User: The target is an RNA polymerase sigma factor from Bacteroidota, possibly just one domain: MSSDFYTTSILPYSGIIIKICRAYTDTQEDFEDYYQEVCLQIWRSHESFREQSEWSTWVYRISLNVCLTLLKKKKKRNIMSLLTFCLTR

The starting minibinder is: GRELSREEREERARRRMERFVRESLEVIRRRGPTEKGYAGFIHLLEHNIKIAVRHPGVKAEVLERVARDRSLPESFRARVARLAAELRRRAAA

Predicted starting complex, target first:
């Protein structure tokens, strides 16, 4: 029951993940996208943890890195769309 | 220009869910698939659909395709089908 990855490694920290994803998003659409991406990256990467820090610190770092990356991509798309609009007038 | 139509939002949600499932299953495949690995992913799915509540219909469609994939274990497929049915129920409400 408590031996699977989700139960031991994501569920106890879901509150931290949610708080970070809410801090980086304004809409439920973006929140869900960011949250799902964080969970995916933790799932993909958890075997490379093990030695360097507390798991909670590692989850926190992944959550911030993913959310910051996605926010920067969103901002870049918005800037490029605005520039394209201005340049094509 | 920053507004997404309903169709565009649904297509984004579909792609995100497809990617989430595909890449998570790839992790299981690379590690050597086990009952515990599949069970862990089911719990991850359950958690995600509880938190990420929008677009249950398109998410159900993605999971239905997964449940029909005969390359995956029958017990896993049955659990995915139950999650898809729950999402269909939410979409109809």
């Amino acid at each position: 029951m408590s031996s699977d990855f989700y139960t031991t490694s994501i569920l106890p920290y879901s509150g931290i993940i949610i708080k970070i994803c809410r801090a980086y998003t304004d809409t439920q659409e973006d929140f869900e996208d960011y949250y799902q991406e964080v969970c995916l990256q933790i799932w993909r990467s958890h075997e490379s943890f093990r030695e360097q820090s507390e798991w909670s610190t590692w989850v926190y770092r992944i959550s911030l890195n993913v959310c910051l990356t996605l926010l920067k991509k969103k901002k870049k798309r918005n800037i490029m769309s605005l520039l394209t609009f201005c340049l094509t007038r | 220009g920053r507004e997404l139509s309903r169709e565009e939002r649904e297509e984004r949600a579909r792609r995100r869910m497809e990617r989430f499932v595909r890449e998570s299953l790839e992790v299981i495949r690379r590690r050597g698939p086990t009952e515990k690995g599949y069970a862990g992913f089911i719990h991850l799915l359950e958690h995600n659909i509880k938190i990420a509540v929008r677009h249950p219909g398109v998410k159900a469609e993605v999971l239905e395709r997964v449940a029909r994939d005969r390359s995956l274990p029958e017990s896993f497929r049955a659990r995915v089908a139950r999650l898809a049915a729950e999402l269909r129920r939410r979409a109809a409400a």

How does it sit?

Reply: All structures and binding effects here come from computation, not observation. The binder's first helix runs along the target's Asp33, Glu37, Leu40 and Trp43. Its second covers target Tyr6, Tyr35 and Trp43, and the following loop meets target Glu29 and Glu32.

User: I'm worried that asparagine in place of both Val27 and Arg54 might wreck binding. Should I be?

Reply: Yes, binding is predicted to worsen. Asn27 loses valine's contact with target Arg44, and neutral Asn54 trades a salt bridge to target Glu29 for a hydrogen bond. Either could be responsible.

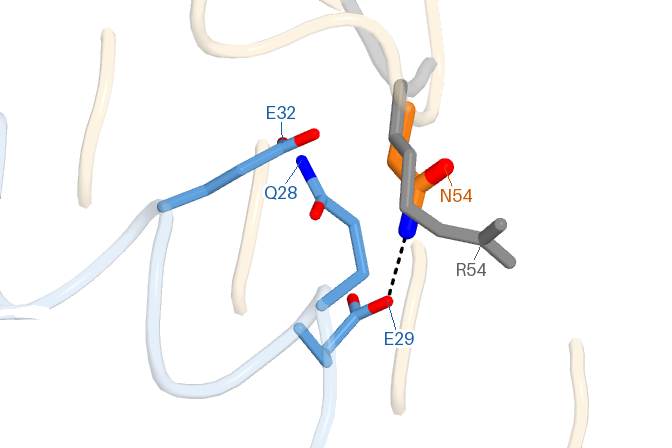
Asparagine replacing Arg54 near target Gln28, Glu29 and Glu32, with the old side chain gray, the new orange and target residues blue. Throughout, dashed lines are the polar contacts of just the one model drawn; the description keeps to bonds found in a majority of the models.

User: How do valine in place of Ile51, glycine in place of Ala52 and serine in place of Arg54 change binding?

Reply: They leave predicted binding about as it is. Val51 adds contact with target Ile18, and Ser54's hydroxyl bonds to target Glu32, perhaps offsetting alanine's lost packing and arginine's lost salt bridge. The starting design stays.

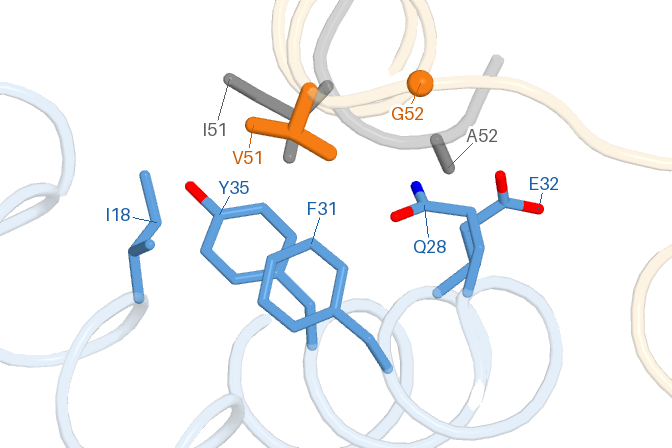
Valine replacing Ile51 and glycine replacing Ala52, near target Ile18, Phe31 and Glu32.

User: Rate leucine in place of Gly40, lysine in place of His43 and isoleucine in place of Leu44: helps, hurts or neutral?

Reply: Hurts, by prediction. Lys43 turns a hydrogen bond with target Asp4 into a salt bridge, while Leu40 and Ile44 reach target Phe5 and Ile10, respectively. But binder Phe41 loses target Trp43, possibly through crowding.

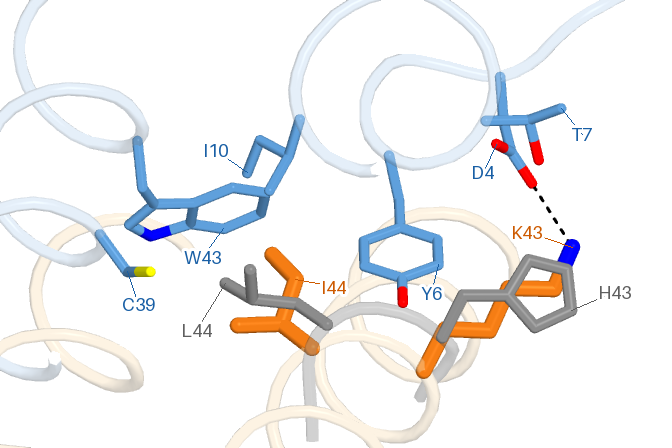
Lysine replacing His43 and isoleucine replacing Leu44, near target Asp4, Ile10 and Trp43.

User: Is asparagine in place of Arg31, with leucine in place of Gly40, an upgrade over the best design so far?

Reply: No, it's a large predicted downgrade. Short, neutral Asn31 loses arginine's salt bridge to target Glu47 and hydrogen bonds to target Trp43 and His46. Leu40 adds bulk against target Asp4, which loses its hydrogen bond to binder His43.

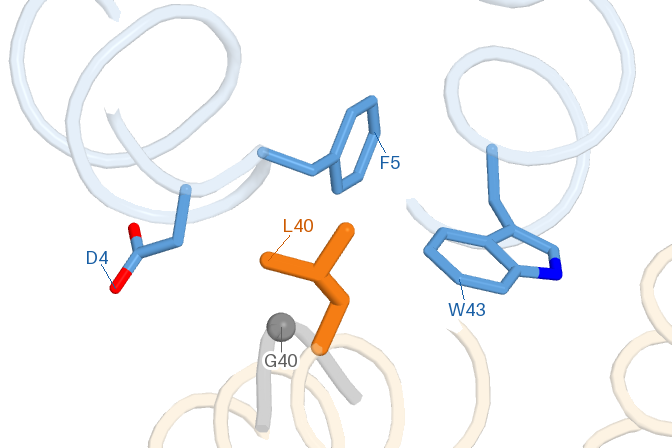
Leucine replacing Gly40, near target Asp4, Phe5 and Trp43.

User: Should I worry about lysine in place of Arg19 and leucine in place of His47?

Reply: No, they seem to leave predicted binding alone, and neither is kept. Lys19 preserves the salt bridge to target Glu37. Leu47 still lies against target Tyr6 and Tyr35, so histidine's hydrogen bonds to them may be dispensable.

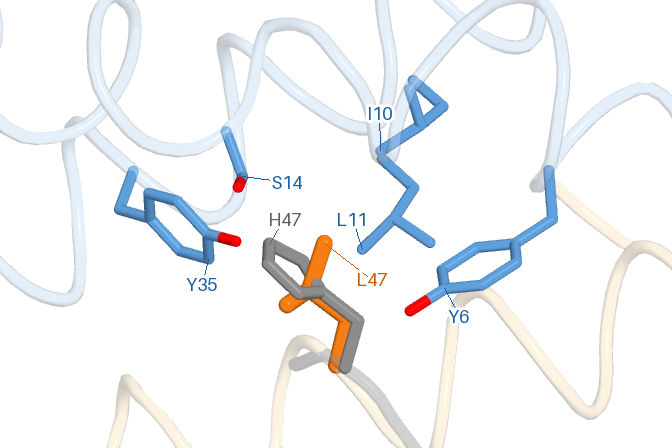
Leucine replacing His47, near target Tyr6 and Tyr35.

User: What do threonine in place of Ser24 and methionine in place of Arg54 do?

Reply: They sharply erode predicted binding. Thr24 keeps serine's contacts with target Trp43, but Met54 loses all steady contact. Methionine's nonpolar chain probably suits target Glu29 and Glu32 poorly.

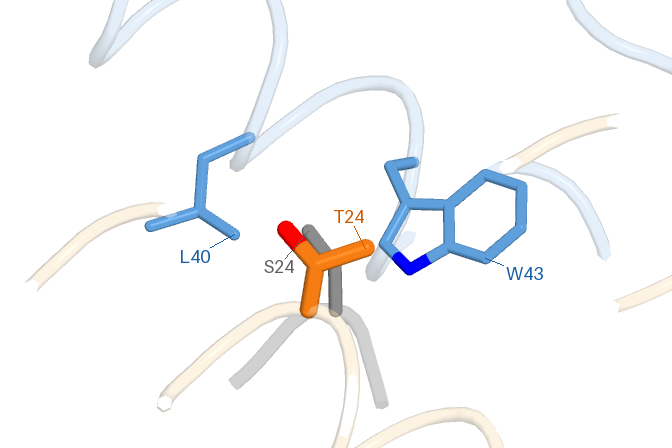
Threonine replacing Ser24, near target Leu40 and Trp43.

User: How would you rate alanine in place of Val27 with phenylalanine in place of His47?

Reply: It's predicted to hurt. Smaller Ala27 only grazes target Trp43 and Arg44. Phe47 gives up both tyrosine hydrogen bonds and leaves target Tyr6 for Leu11 and Ser14, suggesting an awkward fit for the larger ring.

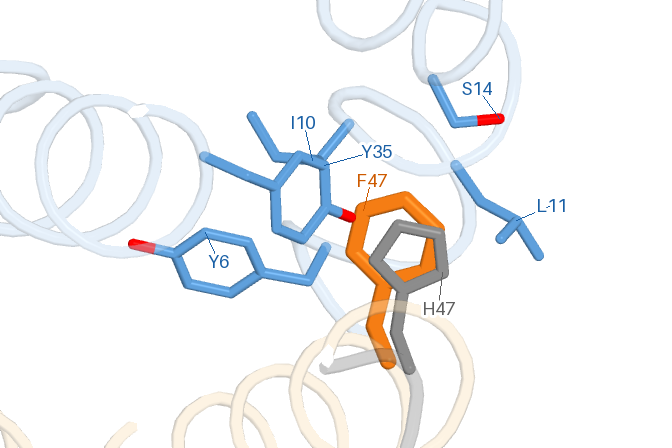
Phenylalanine replacing His47, near target Tyr6, Leu11, Ser14 and Tyr35.

User: Is glutamine in place of Met17, with proline in place of Ala52, an upgrade?

Reply: No, it's a steep computed downgrade. Gln17 gains a hydrogen bond to target Gln36, and position 52 swaps packing on target Glu32 for a backbone bond to Gln28. Binder Arg12 and Arg16 each lose a salt bridge, and rigid proline may strain the loop.

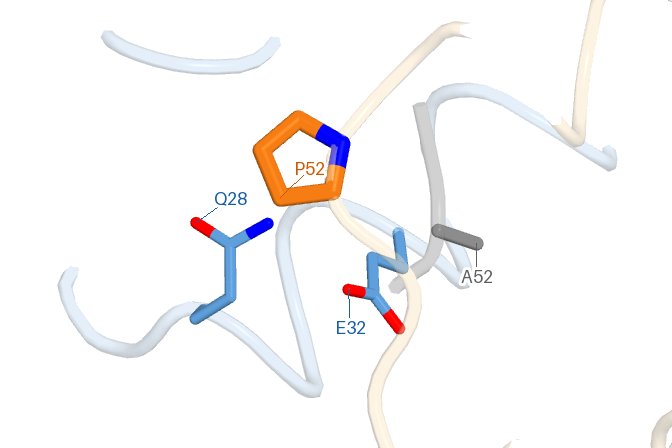
Proline replacing Ala52, near target Gln28 and Glu32, with the old binder laid onto the new pose.

User: Might lysine in place of Arg16 and glutamine in place of Ser24 wreck binding?

Reply: Yes, binding is predicted to worsen greatly. Lys16 holds target Asp33 but loses Gln36 and Glu37, which arginine's broader tip also reached. Gln24 adds contacts with target Leu40 and Trp43, though it may be too bulky there.

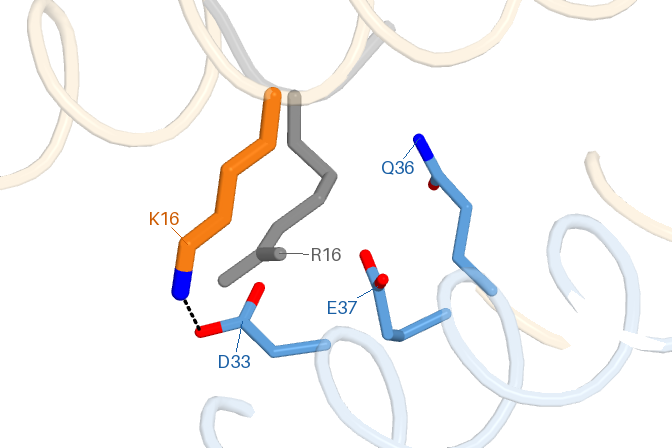
Lysine replacing Arg16, near target Asp33, Gln36 and Glu37.

User: Explain how tyrosine in place of Phe20 and phenylalanine in place of Leu44 change binding.

Reply: They erode it, according to the model. Tyr20 keeps the same contacts, its hydroxyl gaining no bond. Phe44 reaches beyond target Trp43 to Phe5 and Ile10, while binder Arg31 loses target His46. These contacts don't clearly explain the decline.

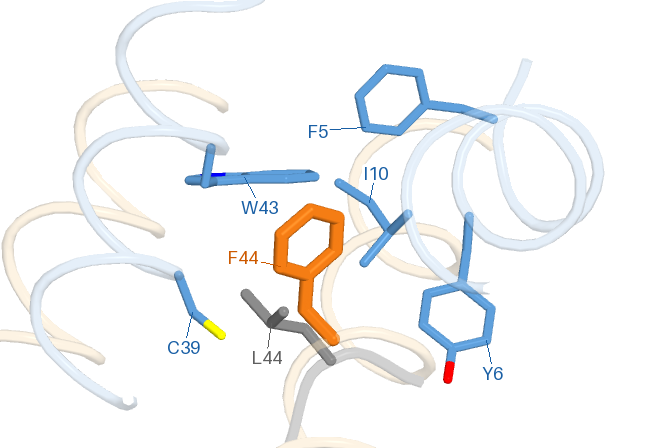
Phenylalanine replacing Leu44, near target Phe5, Ile10 and Trp43.

User: Rate proline in place of Val27 with asparagine in place of His47.

Reply: It helps in the predictions, and becomes the best design so far. Asn47's compact amide keeps the hydrogen bonds to target Tyr6 and Tyr35. Pro27 only brushes target Trp43, but binder Arg30 gains a salt bridge to target Glu47 and binder His43 bonds to target Thr7. Two other salt bridges disappear, and neither substitution can be credited alone.

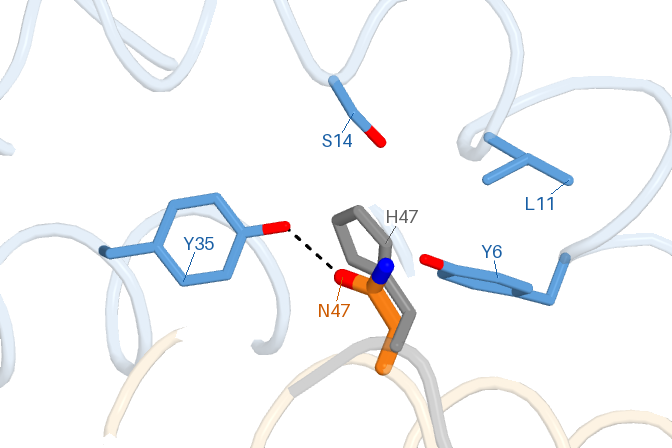
Asparagine replacing His47, near target Tyr6 and Tyr35.

User: Is tyrosine in place of Leu44, with leucine in place of Arg54, an upgrade on that?

Reply: No, it's a large predicted downgrade, and the binder cannot be placed reliably. Tyrosine may overfill leucine's spot by target Tyr6 and Trp43, and Leu54 offers no polar partner for the target's glutamates, but both explanations are tentative.

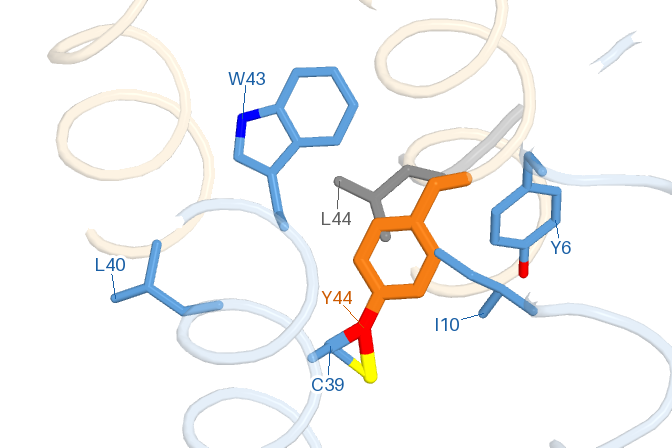
Tyrosine replacing Leu44, near target Tyr6 and Trp43.

User: Should glutamate in place of Arg19 and methionine in place of Arg31 worry me?

Reply: Yes, binding is expected to weaken. Both salt bridges vanish: Glu19 now shares the charge of target Glu37 and makes no lasting contact, while uncharged Met31 merely rests against target Glu47.

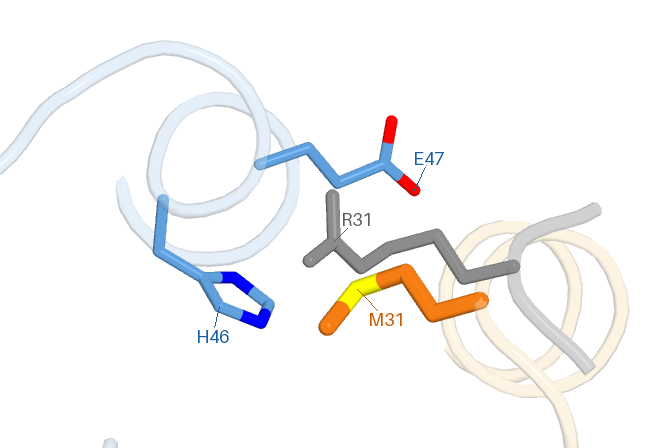
Methionine replacing Arg31, near target His46 and Glu47.

User: What about phenylalanine in place of Arg16, isoleucine in place of Leu44 and serine in place of Ala52?

Reply: They erode modelled binding badly. Phe16 cannot keep the salt bridge to target Asp33. Ser52 gains a hydrogen bond to target Glu32 and Ile44 reaches target Ile10, but binder Phe41 again loses target Trp43, hinting that isoleucine's branching disturbs that packing.

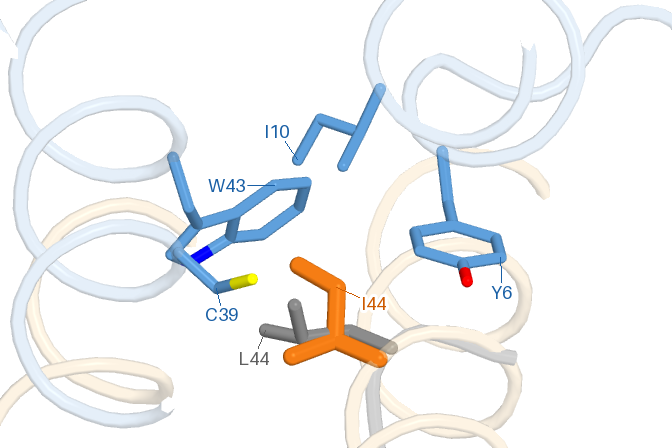
Isoleucine replacing Leu44, near target Tyr6, Ile10 and Trp43.

User: Rate arginine in place of Lys36, threonine in place of Ala39 and methionine in place of Leu44.

Reply: They're predicted to help, and all carry forward. Met44 keeps target Tyr6 and Trp43 and adds Cys39, perhaps because its unbranched chain bends to fit. Arg36 still lies against target Asp4, which Thr39, like alanine, hardly reaches. Binder Arg12 and Lys59 also gain salt bridges, so the credit is uncertain.

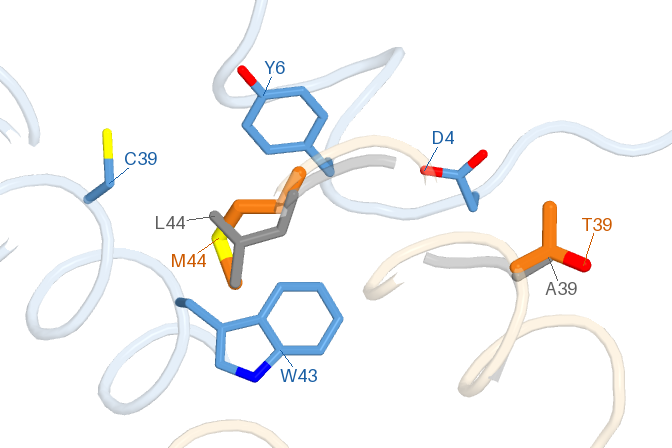
Methionine replacing Leu44 and threonine replacing Ala39, near target Asp4, Tyr6, Cys39 and Trp43.

User: Is glycine in place of Ala52, with serine in place of Arg54, an upgrade?

Reply: Yes, it's a predicted upgrade, and both are kept. Ser54 hydrogen bonds to target Glu32, and binder Arg9 takes over the salt bridge to target Glu29. Gly52 gives up packing but may let the loop settle. This pair made little difference earlier alongside Val51, so context seems to matter.

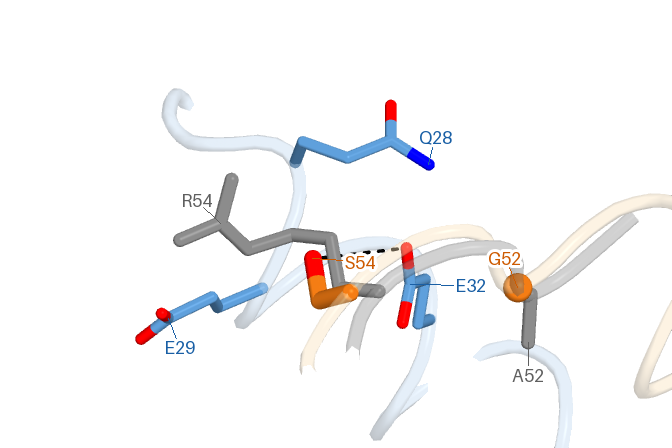
Serine replacing Arg54 and glycine replacing Ala52, near target Gln28, Glu29 and Glu32.

User: Could arginine in place of Phe20, leucine in place of Gly40 and methionine in place of Asn48 wreck binding?

Reply: Yes, predicted binding is far worse, and the binder shifts. Position 20 abandons hydrophobic contact with target Leu40 for salt bridges to Glu29, Glu32 and Asp33. Binder Leu40 presses on target Tyr6 and Trp43, and Met48 extends from target Tyr35 to Phe31 and Glu32. The new contacts apparently cannot compensate for the displacement.

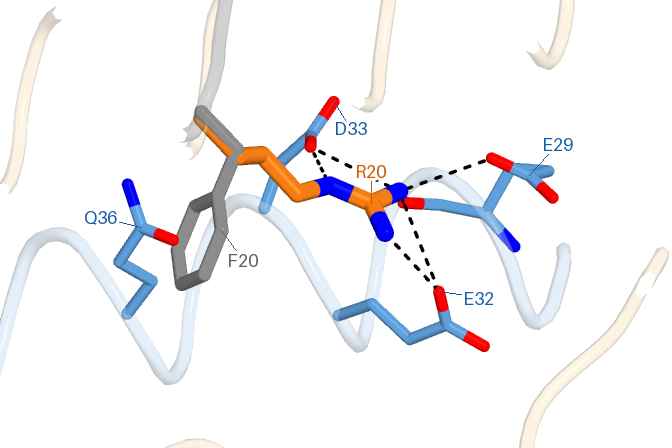
Arginine replacing Phe20, near target Glu29, Glu32 and Asp33, with the old binder laid onto the new pose.

User: Which design is best overall?

Reply: The variant carrying Pro27, Arg36, Thr39, Met44, Asn47, Gly52 and Ser54. It is predicted to bind far better than the start, with a confidently modelled interface: GRELSREEREERARRRMERFVRESLEPIRRRGPTERGYTGFIHMLENNIKIGVSHPGVKAEVLERVARDRSLPESFRARVARLAAELRRRAAA

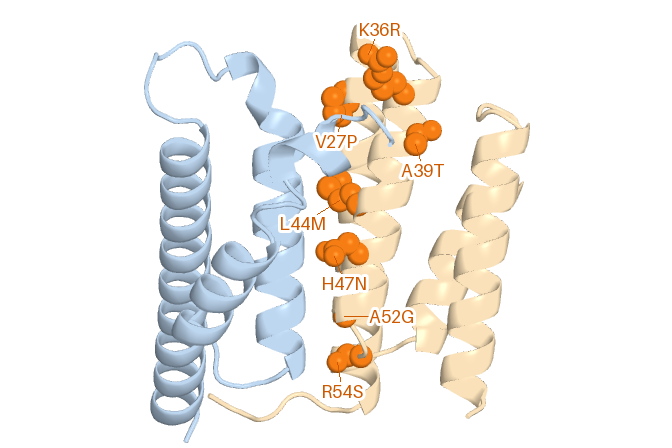
The final complex, with the target pale blue, the binder pale orange and side chains that differ from the start as orange spheres.

User: What does this target want from a binder?

Reply: The predictions favor a hydrophobic core: binder Phe20 against target Leu40, binder Ile28, Phe41 and flexible Met44 around target Trp43, and binder Ile51 against target Phe31 and Tyr35. Around it, they favor positive charges at binder positions 16, 19 and 31, facing target Asp33, Glu37 and Glu47. Compact polar side chains suit position 47, between the target's tyrosines, and position 54, beside target Glu32, with glycine at 52.

They disfavor leucine at 40, enlarging Ser24, isoleucine or aromatic rings at 44, nonpolar residues at 54, and replacing Arg16, Phe20 or Arg31. Since substitutions always came in groups, each preference remains an inference.